The target is the transcriptional regulatory protein SrrA from Eubacteriales.

Target sequence: MDTEARAVSYEGDEIRLTLKEYELLKYFLLNPTRVFTREHLISIIWGYDFEGESRTVDMHIKTLRQKLGDAGRFIQTVRGVGYKLKSPDDKH

Starting binder sequence: SKLFFLYNLQRLANRFSIYFEEREKGESELSEKKLFKFFKEFFKKMGIKISDKKIEKKFNKVMKLLEGKSPEEVEIDFFFNFKFLLQ

The predicted pose of the binder on its target:
């Protein structure tokens, strides 16, 4: 299990991510609005020969959402399919 | 917003990683000039008030600090150490 975490800071707010959580966030940020299946995410992040449960991605999505705080709501579940990132709102 | 910042930071880190990867291969599809343009646009999008001269100085420092790193190391260091690079 990846227990090492690194932090990225935004306006004094630190977001501490493990490498797997970072990889999930990265993949979503580079492919906004694209729906990825659980199997696709597992293959990319953990590798094709991953022997763990397919629910591993679900648990990482949950922790990633929690760590992102309010921004986590943009990681959306697409029932029966997988997950996507909603485009960021750039208006303030 | 937090997500908008992370979105743009990741894209910039990815562009730096691609630049270093292409340089290793002897290819120049993403030029240093274009990379600097993306770097400067990031500051503009974030509303960071800084002169073009200071942005260029920061860009040159970042490029020197990333020299010799693998594309993966470039991406990770840029993303997580960006706050330090601004100082």
């Amino acid at each position: 299990m990846d227990t090492e975490a690194r932090a990225v800071s935004y306006e004094g707010d630190e977001i501490r991510l493990t490498l797997k959580e970072y990889e999930l966030l990265k993949y979503f940020l580079l492919n906004p609005t694209r729906v990825f299946t659980r199997e696709h995410l597992i293959s990319i992040i953990w590798g094709y020969d991953f022997e763990g449960e397919s629910r591993t991605v679900d648990m990482h999505i949950k922790t990633l959402r929690q760590k992102l705080g309010d921004a986590g709501r943009f990681i959306q579940t697409v029932r029966g399919v997988g997950y996507k990132l909603k485009s960021p709102d750039d208006k303030h | 917003s937090k997500l908008f910042f992370l979105y743009n930071l990741q894209r910039l880190a990815n562009r730096f990683s691609i630049y270093f990867e292409e340089r290793e291969k002897g290819e120049s599809e993403l030029s240093e000039k274009k990379l600097f343009k993306f770097f400067k646009e990031f500051f503009k999008k974030m509303g960071i008030k800084i002169s073009d001269k200071k942005i260029e100085k920061k860009f040159n420092k970042v490029m020197k600090l990333l020299e010799g790193k693998s594309p993966e190391e470039v991406e990770i260091d840029f993303f997580f150490n960006f706050k330090f690079l601004l100082q």

All structures here are computed, and each reported effect rests on a structure prediction model's score for the interface, not on a measurement.

### Variant 1: Glu75 to Leu

This variant carries a single mutation in helix 4 of the binder, Glu75 to Leu. It scores far below the reference, which at this point is the starting design, and the reference stands. In the reference, the binder's Glu75 forms a salt bridge with the target's Lys26, packs against that same residue and hydrogen-bonds to the target's Tyr22. With Leu75 the model no longer settles on a dependable placement of the binder, so no new contacts can be read. A likely reason is that leucine, uncharged and nonpolar, can supply neither the salt bridge nor the hydrogen bond.

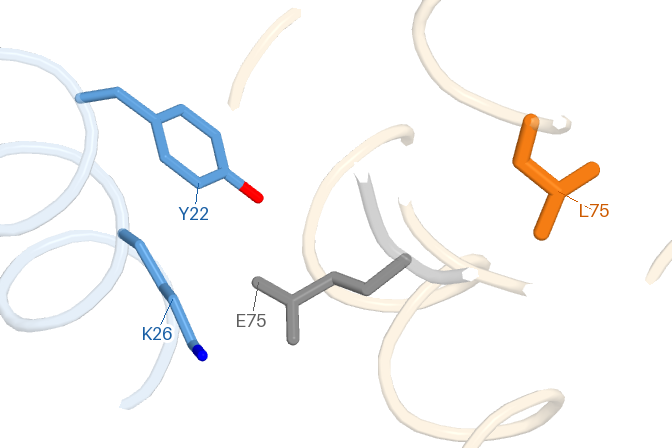
Glu75 to Leu, with the variant laid onto the earlier design's pose; old side chain gray, new one orange, and target residues Tyr22 and Lys26 blue. Only one of the repeated predictions is pictured each time, with dashes for its possible hydrogen bonds; only those that persist from model to model count as bonds in the text.

### Variant 2: Ser1 to Tyr

Here the binder's first residue, in the loop before helix 1, changes from Ser1 to Tyr. The mutation is expected to hurt binding badly, and the reference is kept. Ser1 meets the target through its own backbone, which hydrogen-bonds to the target's Tyr10. The variant yields no trustworthy pose. Because a tyrosine has the same backbone groups to offer, the lost bond does not in itself explain the drop; the much larger side chain may be hard to accommodate at this spot.

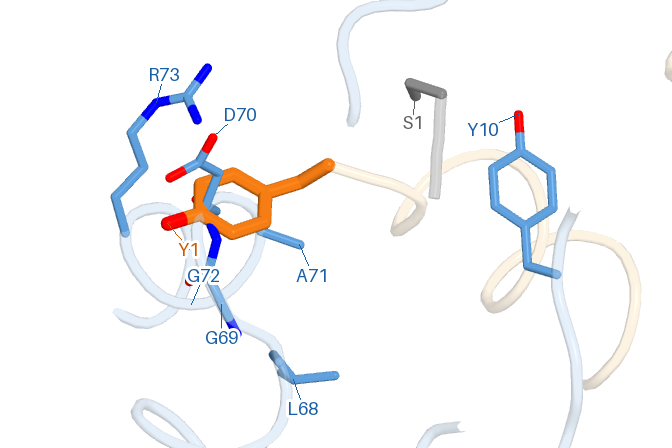
Ser1 to Tyr, with the variant laid onto the earlier design's pose, near target residues Tyr10, Leu68 and Ala71.

### Variant 3: Tyr7 to Leu and Glu75 to Tyr

Two mutations are made together, Tyr7 to Leu in helix 1 and Glu75 to Tyr in helix 4. The pair scores far below the reference and is not carried forward. In the reference, the binder's Tyr7 packs against the target's Leu29 and Pro88, while Glu75 holds Lys26 and Tyr22 as before. Neither new side chain can be placed with confidence. Tyr75 lacks the negative charge that faces Lys26, which probably contributes, but the share owed to Leu7 cannot be separated out.

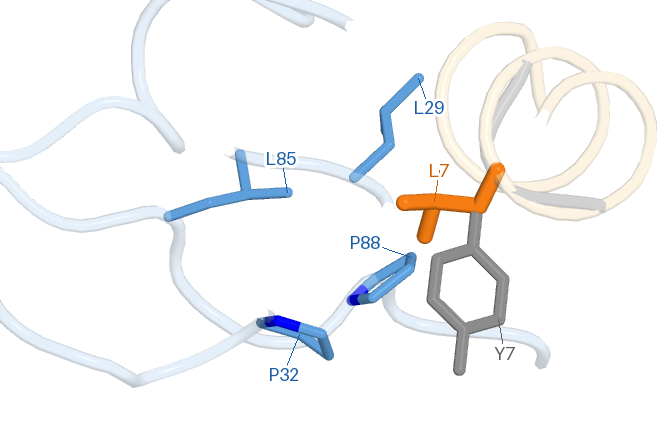
Tyr7 to Leu, with the variant laid onto the earlier design's pose, near target residues Leu29, Pro32, Leu85 and Pro88.

### Variant 4: Lys2 to His and Tyr7 to Gly

Both mutations lie in helix 1: Lys2 to His and Tyr7 to Gly. Together they are expected to hurt severely, so the reference does not change. The binder's Lys2 is a busy residue. It forms a salt bridge with the target's Asp13, hydrogen-bonds through its side chain to the backbone of Leu68, and packs on Tyr10 and Ile15. Tyr7 covers Leu29 and Pro88. The model finds no reliable pose for the variant. Histidine is shorter than lysine and mostly uncharged, and glycine has no side chain to pack, so either loss could matter; the pair does not show which one does.

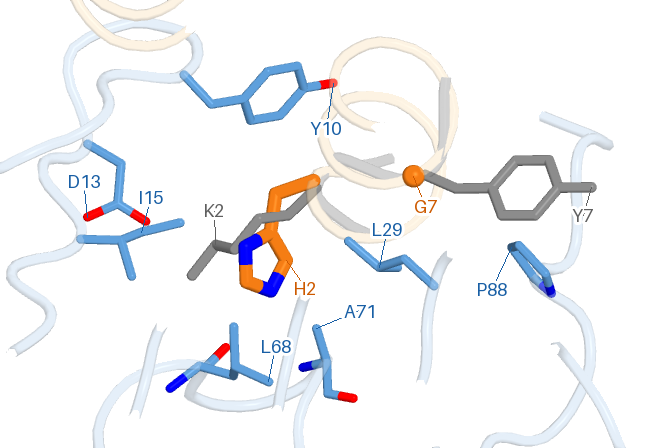
Lys2 to His and Tyr7 to Gly, with the variant laid onto the earlier design's pose, near target residues Asp13, Ile15, Leu29 and Pro88.

### Variant 5: Phe5 to Leu, Ile76 to Arg and Phe79 to Met

One mutation falls in helix 1, Phe5 to Leu, and two in helix 4, Ile76 to Arg and Phe79 to Met. The triple variant lands far below the reference, which is retained. Beforehand, the binder's Phe5 packs on the target's Tyr10, Ile76 on Tyr22, and Phe79 on Val8 and Tyr22. Afterwards the placement is too uncertain to assign any contact. Two aromatic side chains that rest on target tyrosines are gone, which may be part of the cause, though three simultaneous changes leave no single one accountable.

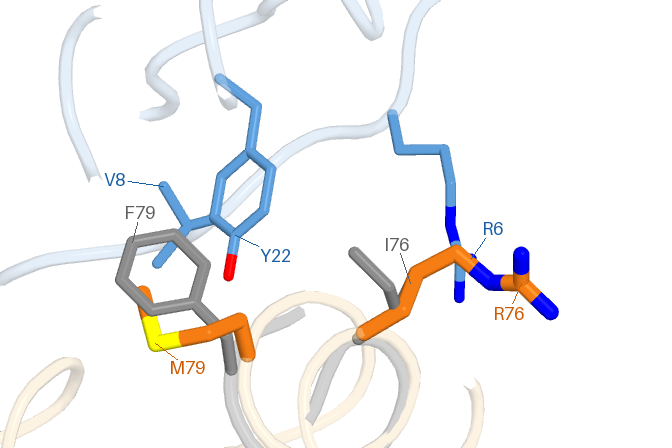
Ile76 to Arg and Phe79 to Met, with the variant laid onto the earlier design's pose, near target residues Arg6, Val8 and Tyr22.

### Variant 6: Ser1 to Met and Phe80 to Tyr

The mutations are Ser1 to Met in the first loop and Phe80 to Tyr in helix 4. Predicted binding falls a long way, and the reference remains in place. The binder's Phe80 packs on four target residues, Arg6, Ala7, Val8 and Tyr22, while the backbone of Ser1 bonds to Tyr10. Neither interaction survives in a pose the model trusts. Tyrosine adds a polar hydroxyl to a side chain that sits partly on nonpolar residues, and methionine is far bulkier than serine; either might be responsible.

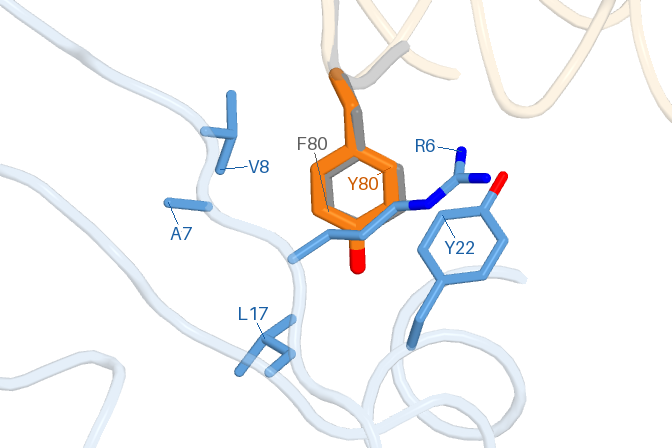
Phe80 to Tyr, near target residues Arg6, Ala7, Val8, Leu17 and Tyr22.

### Variant 7: Gln10 to Tyr, Glu75 to Asp and Asp77 to Tyr

Three mutations are combined: Gln10 to Tyr in helix 1, with Glu75 to Asp and Asp77 to Tyr in helix 4. This variant, too, scores far below the reference and is dropped. The binder's Gln10 hydrogen-bonds to the target's Tyr22 and packs on Lys26, Leu29 and Leu30; Glu75 engages Tyr22 and Lys26; Asp77 only grazes Arg6. No confident arrangement replaces these. Asp75 keeps the negative charge but on a shorter side chain, which may reach Lys26 less well. The effect cannot be pinned on that change alone.

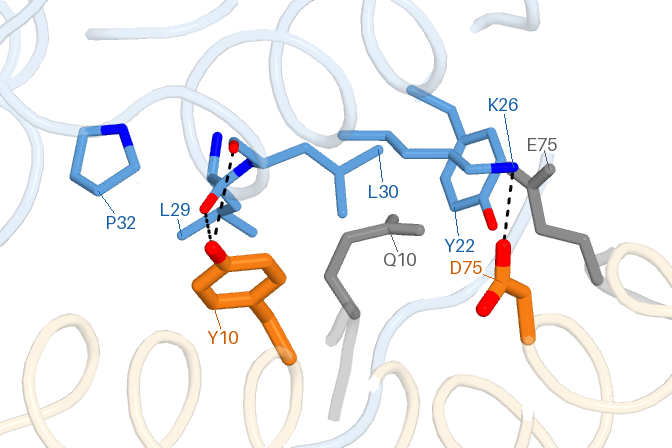
Gln10 to Tyr and Glu75 to Asp, near target residues Tyr22, Lys26, Leu29 and Leu30.

### Variant 8: Leu3 to Phe

A single mutation in helix 1 turns Leu3 into Phe. Its score is about level with the reference, and the reference is left as it was. The binder's Leu3 packs on the target's Phe74, Leu85 and Pro88, and Phe3 packs on the same three. Elsewhere, Ile76 loses its contact with Tyr22. The near-equal result probably reflects one nonpolar side chain standing in for another on a nonpolar patch.

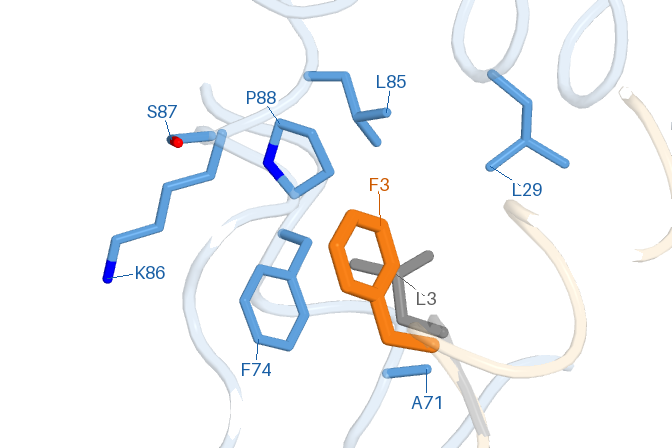
Leu3 to Phe, near target residues Phe74, Leu85 and Pro88.

### Variant 9: Ser17 to Lys

Ser17, further along helix 1, is mutated to Lys. The variant scores above the reference and becomes the new reference. Ser17 has no steady contact with the target. Lys17 comes near the target's Lys26, a residue of like charge, and the hydrogen bond from the binder's Glu75 to Tyr22 disappears. Neither change would ordinarily favor binding, so the contacts do not explain the predicted gain.

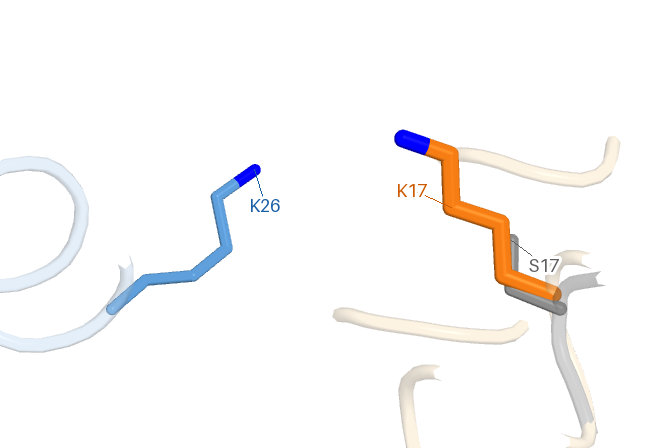
Ser17 to Lys, near target residue Lys26.

### Variant 10: Leu6 to Tyr

Leu6 to Tyr is the only mutation here, again in helix 1. It is expected to hurt strongly, and the reference holds. The binder's Leu6 packs on the target's Val8 and Ile15. Tyr6 touches more of the target, namely Val8, Tyr10, Ile15 and Leu68, yet the neighboring Lys2 loses its packing on Ile15. Extra contacts evidently do not guarantee a better score. The larger side chain, with its polar hydroxyl, may suit this nonpolar site less well than leucine does.

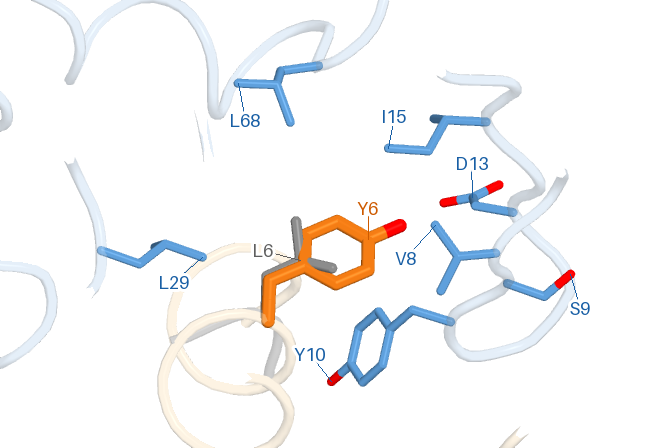
Leu6 to Tyr, near target residues Val8, Tyr10, Ile15 and Leu68.

### Variant 11: Lys2 to Thr

This variant tests Lys2 to Thr on its own. The score drops far below the reference, which carries on unchanged. Lys2 now packs on the target's Tyr10, Ile15 and Ala71, besides its salt bridge with Asp13 and its hydrogen bond to the backbone of Leu68. Thr2 keeps only the packing on Ala71. A new contact between the binder's Lys83 and the target's Ser9 does not make up for this. Threonine is short and uncharged, which plausibly accounts for the loss.

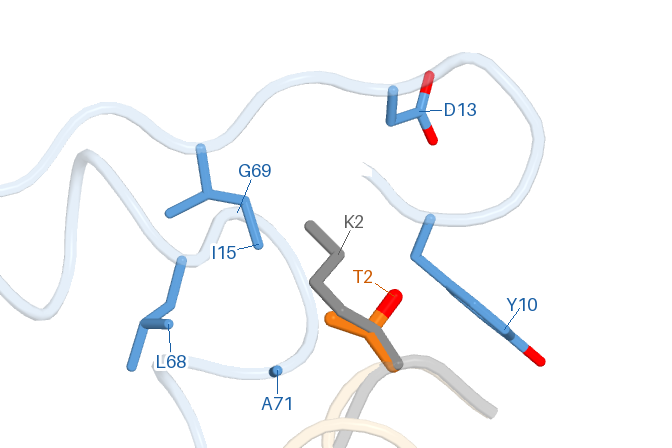
Lys2 to Thr, near target residues Tyr10, Asp13, Ile15, Leu68 and Ala71.

### Variant 12: Leu3 to Met and Ser28 to Pro

Leu3 to Met in helix 1 is paired with Ser28 to Pro in a loop. The variant scores above the reference and takes its place. In the outgoing reference, the binder's Leu3 packs on the target's Phe74 and Pro88; Met3 packs on Ala71, Phe74, Leu85 and Pro88. The binder's Phe4 also gains a contact with Asp89. Residue 28 has no steady contact with the target before or after. The wider nonpolar contact of Met3 may help, but proline could act through the binder's own fold, and the two effects are not separated.

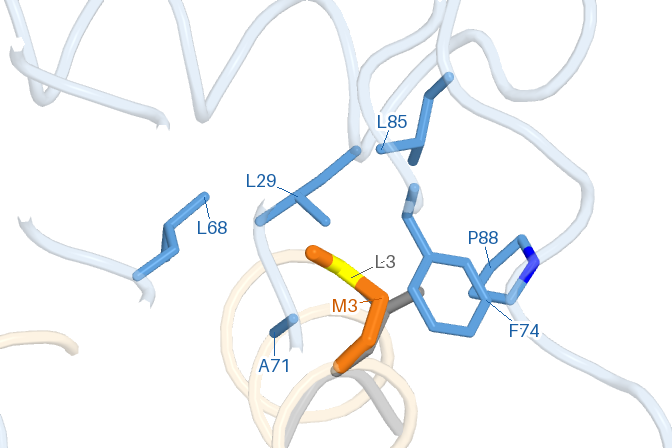
Leu3 to Met, near target residues Ala71, Phe74, Leu85 and Pro88.

### Variant 13: Leu6 to Met and Phe79 to Tyr

Leu6 to Met in helix 1 is joined by Phe79 to Tyr in helix 4. Far below the reference in score, this pair is set aside. The binder's Leu6 packs on the target's Val8 and Ile15, and Phe79 on Val8 and Tyr22, so both mutations touch the surroundings of Val8. The model gives no dependable pose for the result. The hydroxyl of Tyr79 may be unwelcome beside valine, but Met6 could equally be at fault.

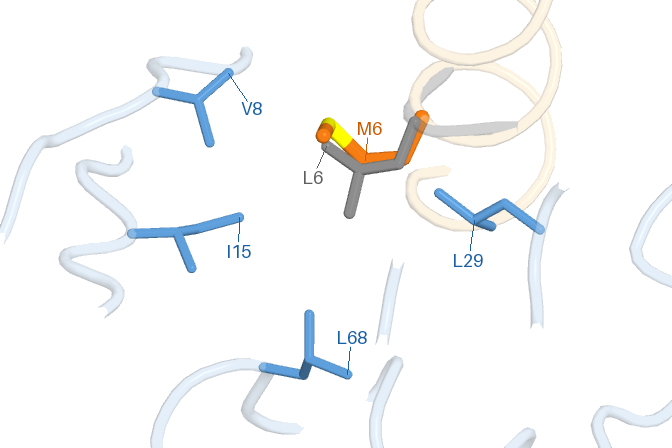
Leu6 to Met, with the variant laid onto the earlier design's pose, near target residues Val8, Ile15, Leu29 and Leu68.

### Variant 14: Lys33 to Glu

In helix 2, Lys33 is mutated to Glu, a full reversal of charge. The score hardly moves, and the reference is not replaced. Neither Lys33 nor Glu33 has a steady contact with the target, which fits the flat result. Small shifts appear elsewhere: the binder's Ile76 gains packing on Tyr22, while Phe4 loses its contact with Asp89.

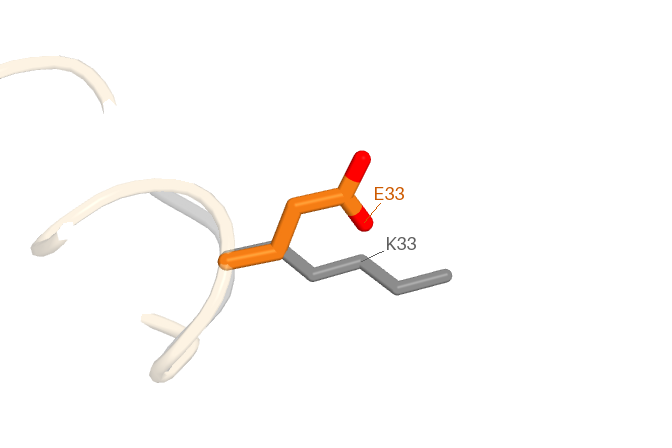
Lys33 to Glu, with no target residue close enough to be drawn.

### Variant 15: Ser1 to Lys and Lys2 to Tyr

Two adjacent residues change, Ser1 to Lys and Lys2 to Tyr. The variant is expected to hurt binding greatly, and the reference survives. Ser1's backbone hydrogen bond to the target's Tyr10 gives way to slight contact between Lys1 and Tyr10 and Glu11. Tyr2 still packs on Tyr10 and Ile15 and gains a side-chain hydrogen bond to the backbone of Val8, but the salt bridge with Asp13, the bond to the backbone of Leu68 and the packing on Ala71 are gone. The binder's Leu6 also loses Ile15. The missing positive charge opposite Asp13 is a probable factor, though the change at residue 1 is mixed in with it.

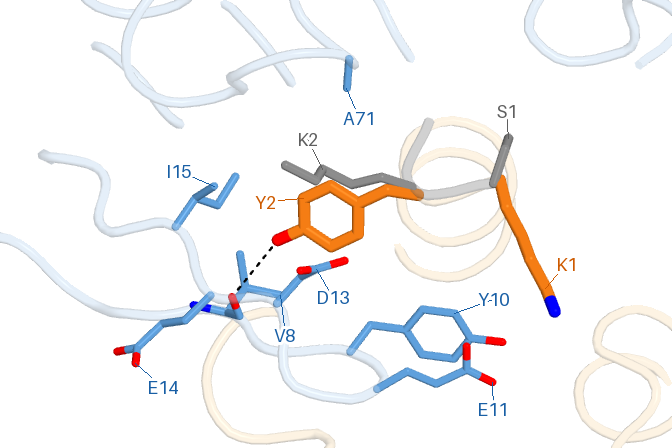
Ser1 to Lys and Lys2 to Tyr, near target residues Val8, Tyr10, Asp13 and Ile15.

### Variant 16: Gln10 to Met, Ser31 to Thr and Glu75 to Leu

The mutations are Gln10 to Met in helix 1, Ser31 to Thr in a loop and Glu75 to Leu in helix 4. Well short of the reference, the variant scores far below it and is discarded. The whole binder now sits differently on the target. Gln10 had bonded to Tyr22 and packed on Tyr22, Lys26, Leu29 and Leu30; Met10 packs on Leu29 and Pro88. Leu75 makes only faint contact with Leu29 and Leu30, in place of the salt bridge from Glu75 to Lys26. Residue 31 has no steady contact in either case. Loss of the charge at position 75 is a reasonable suspect, since leucine there also fails on its own.

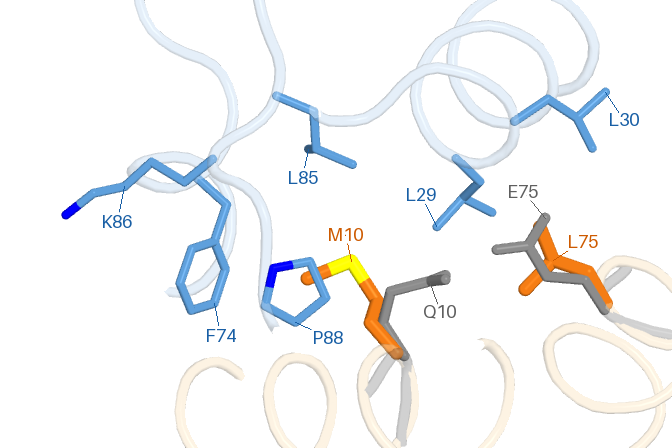
Gln10 to Met and Glu75 to Leu, with the old binder laid onto the new pose, near target residues Leu29, Leu30, Leu85 and Pro88.

### Variant 17: Gln10 to Met, Ser31 to Thr and Ile76 to Gln

Gln10 to Met and Ser31 to Thr appear again, this time with Ile76 to Gln in helix 4. The variant scores above the reference and is adopted as the new one. Met10 gives up the hydrogen bond to the target's Tyr22 and the packing on it, but still packs on Lys26, Leu29 and Leu30. Ile76 had packed on Arg6; Gln76 packs on Tyr22 instead. The binder's Glu75 regains its hydrogen bond to Tyr22, and Thr31 has no steady contact. Nonpolar Met10 may suit the two leucines, but the gain belongs to the three mutations jointly.

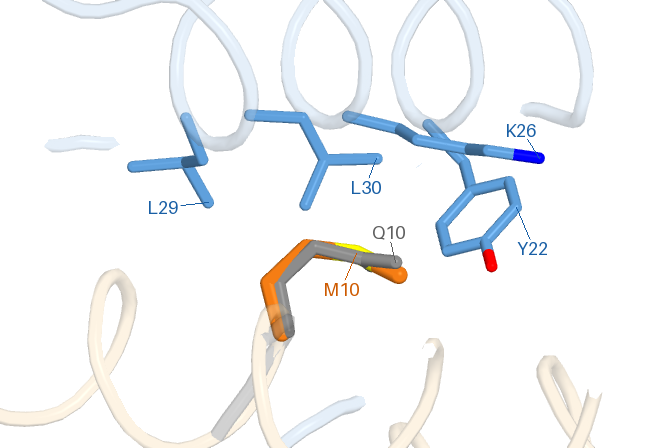
Gln10 to Met, near target residues Tyr22, Lys26, Leu29 and Leu30.

### Variant 18: Gln76 to Arg

The single mutation Gln76 to Arg revisits helix 4. It scores about the same as the reference, which is kept. Arg76 still packs on the target's Tyr22 but lies close to Arg6, a residue of like charge. Glu75 loses its hydrogen bond to Tyr22 and its packing on Lys26, and Phe4 loses Asp89. Given these losses a lower score might be expected, and the contacts do not show why it holds level.

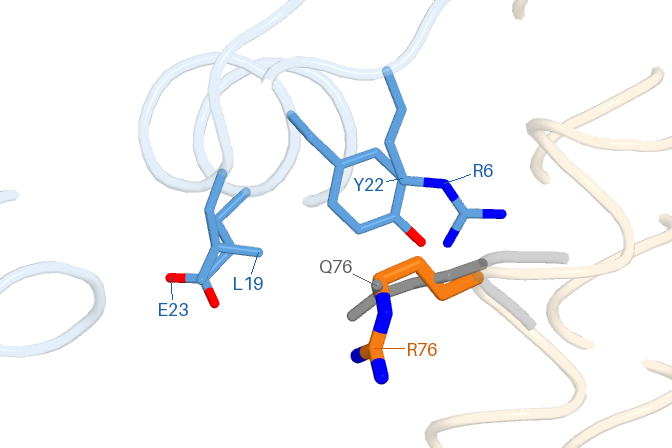
Gln76 to Arg, near target residues Arg6, Leu19, Tyr22 and Glu23.

### Overall best design

The best design is the reference set by variant 17. It differs from the start by Leu3 to Met, Gln10 to Met, Ser17 to Lys, Ser28 to Pro, Ser31 to Thr and Ile76 to Gln, and its predicted score is far above that of the starting design.

Final binder sequence: SKMFFLYNLMRLANRFKIYFEEREKGEPELTEKKLFKFFKEFFKKMGIKISDKKIEKKFNKVMKLLEGKSPEEVEQDFFFNFKFLLQ

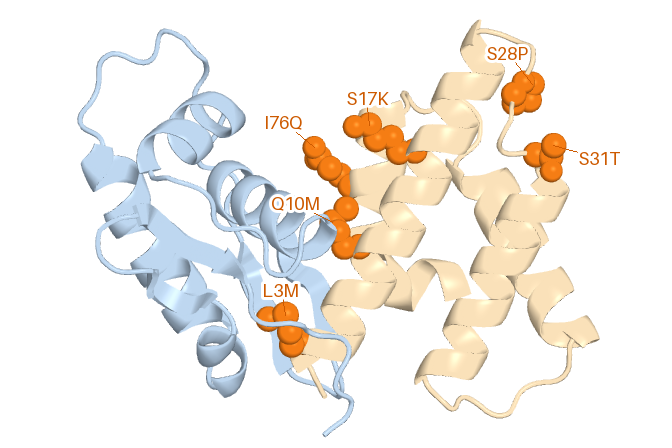
The whole final complex, with the target pale blue, the binder pale orange, and the side chains that differ from the start shown as orange spheres.

### What this target wants from a binder

The predictions favor a binder that meets SrrA with helices 1 and 4, anchored by two charged residues. Position 2 calls for a long, positively charged side chain: Lys2 pairs with the target's Asp13 and reaches the backbone of Leu68, and threonine alone is enough to spoil the score. Position 75 calls for glutamate, facing Lys26 and Tyr22; leucine alone fails there, and tyrosine and aspartate fail in company with other mutations.

Between these anchors the interface is largely nonpolar. Position 6 favors leucine against Val8 and Ile15, with tyrosine clearly worse and methionine doubtful. Position 3 is more forgiving, since leucine and phenylalanine score alike and methionine sits in an improved pair. Position 10 accepts methionine over Leu29 and Leu30, though its own contribution is unproven. The aromatic residues at 5, 7, 79 and 80 are best kept, with the caution that none was changed alone.

Position 1 favors a small residue, as tyrosine alone does harm. Position 76 tolerates glutamine or arginine, position 33 tolerates a reversed charge, and lysine at 17 is predicted to help for reasons the contacts leave open. Above all, the predictions advise against removing the charge at position 2 or 75, and against judging a mutation by the number of contacts it adds.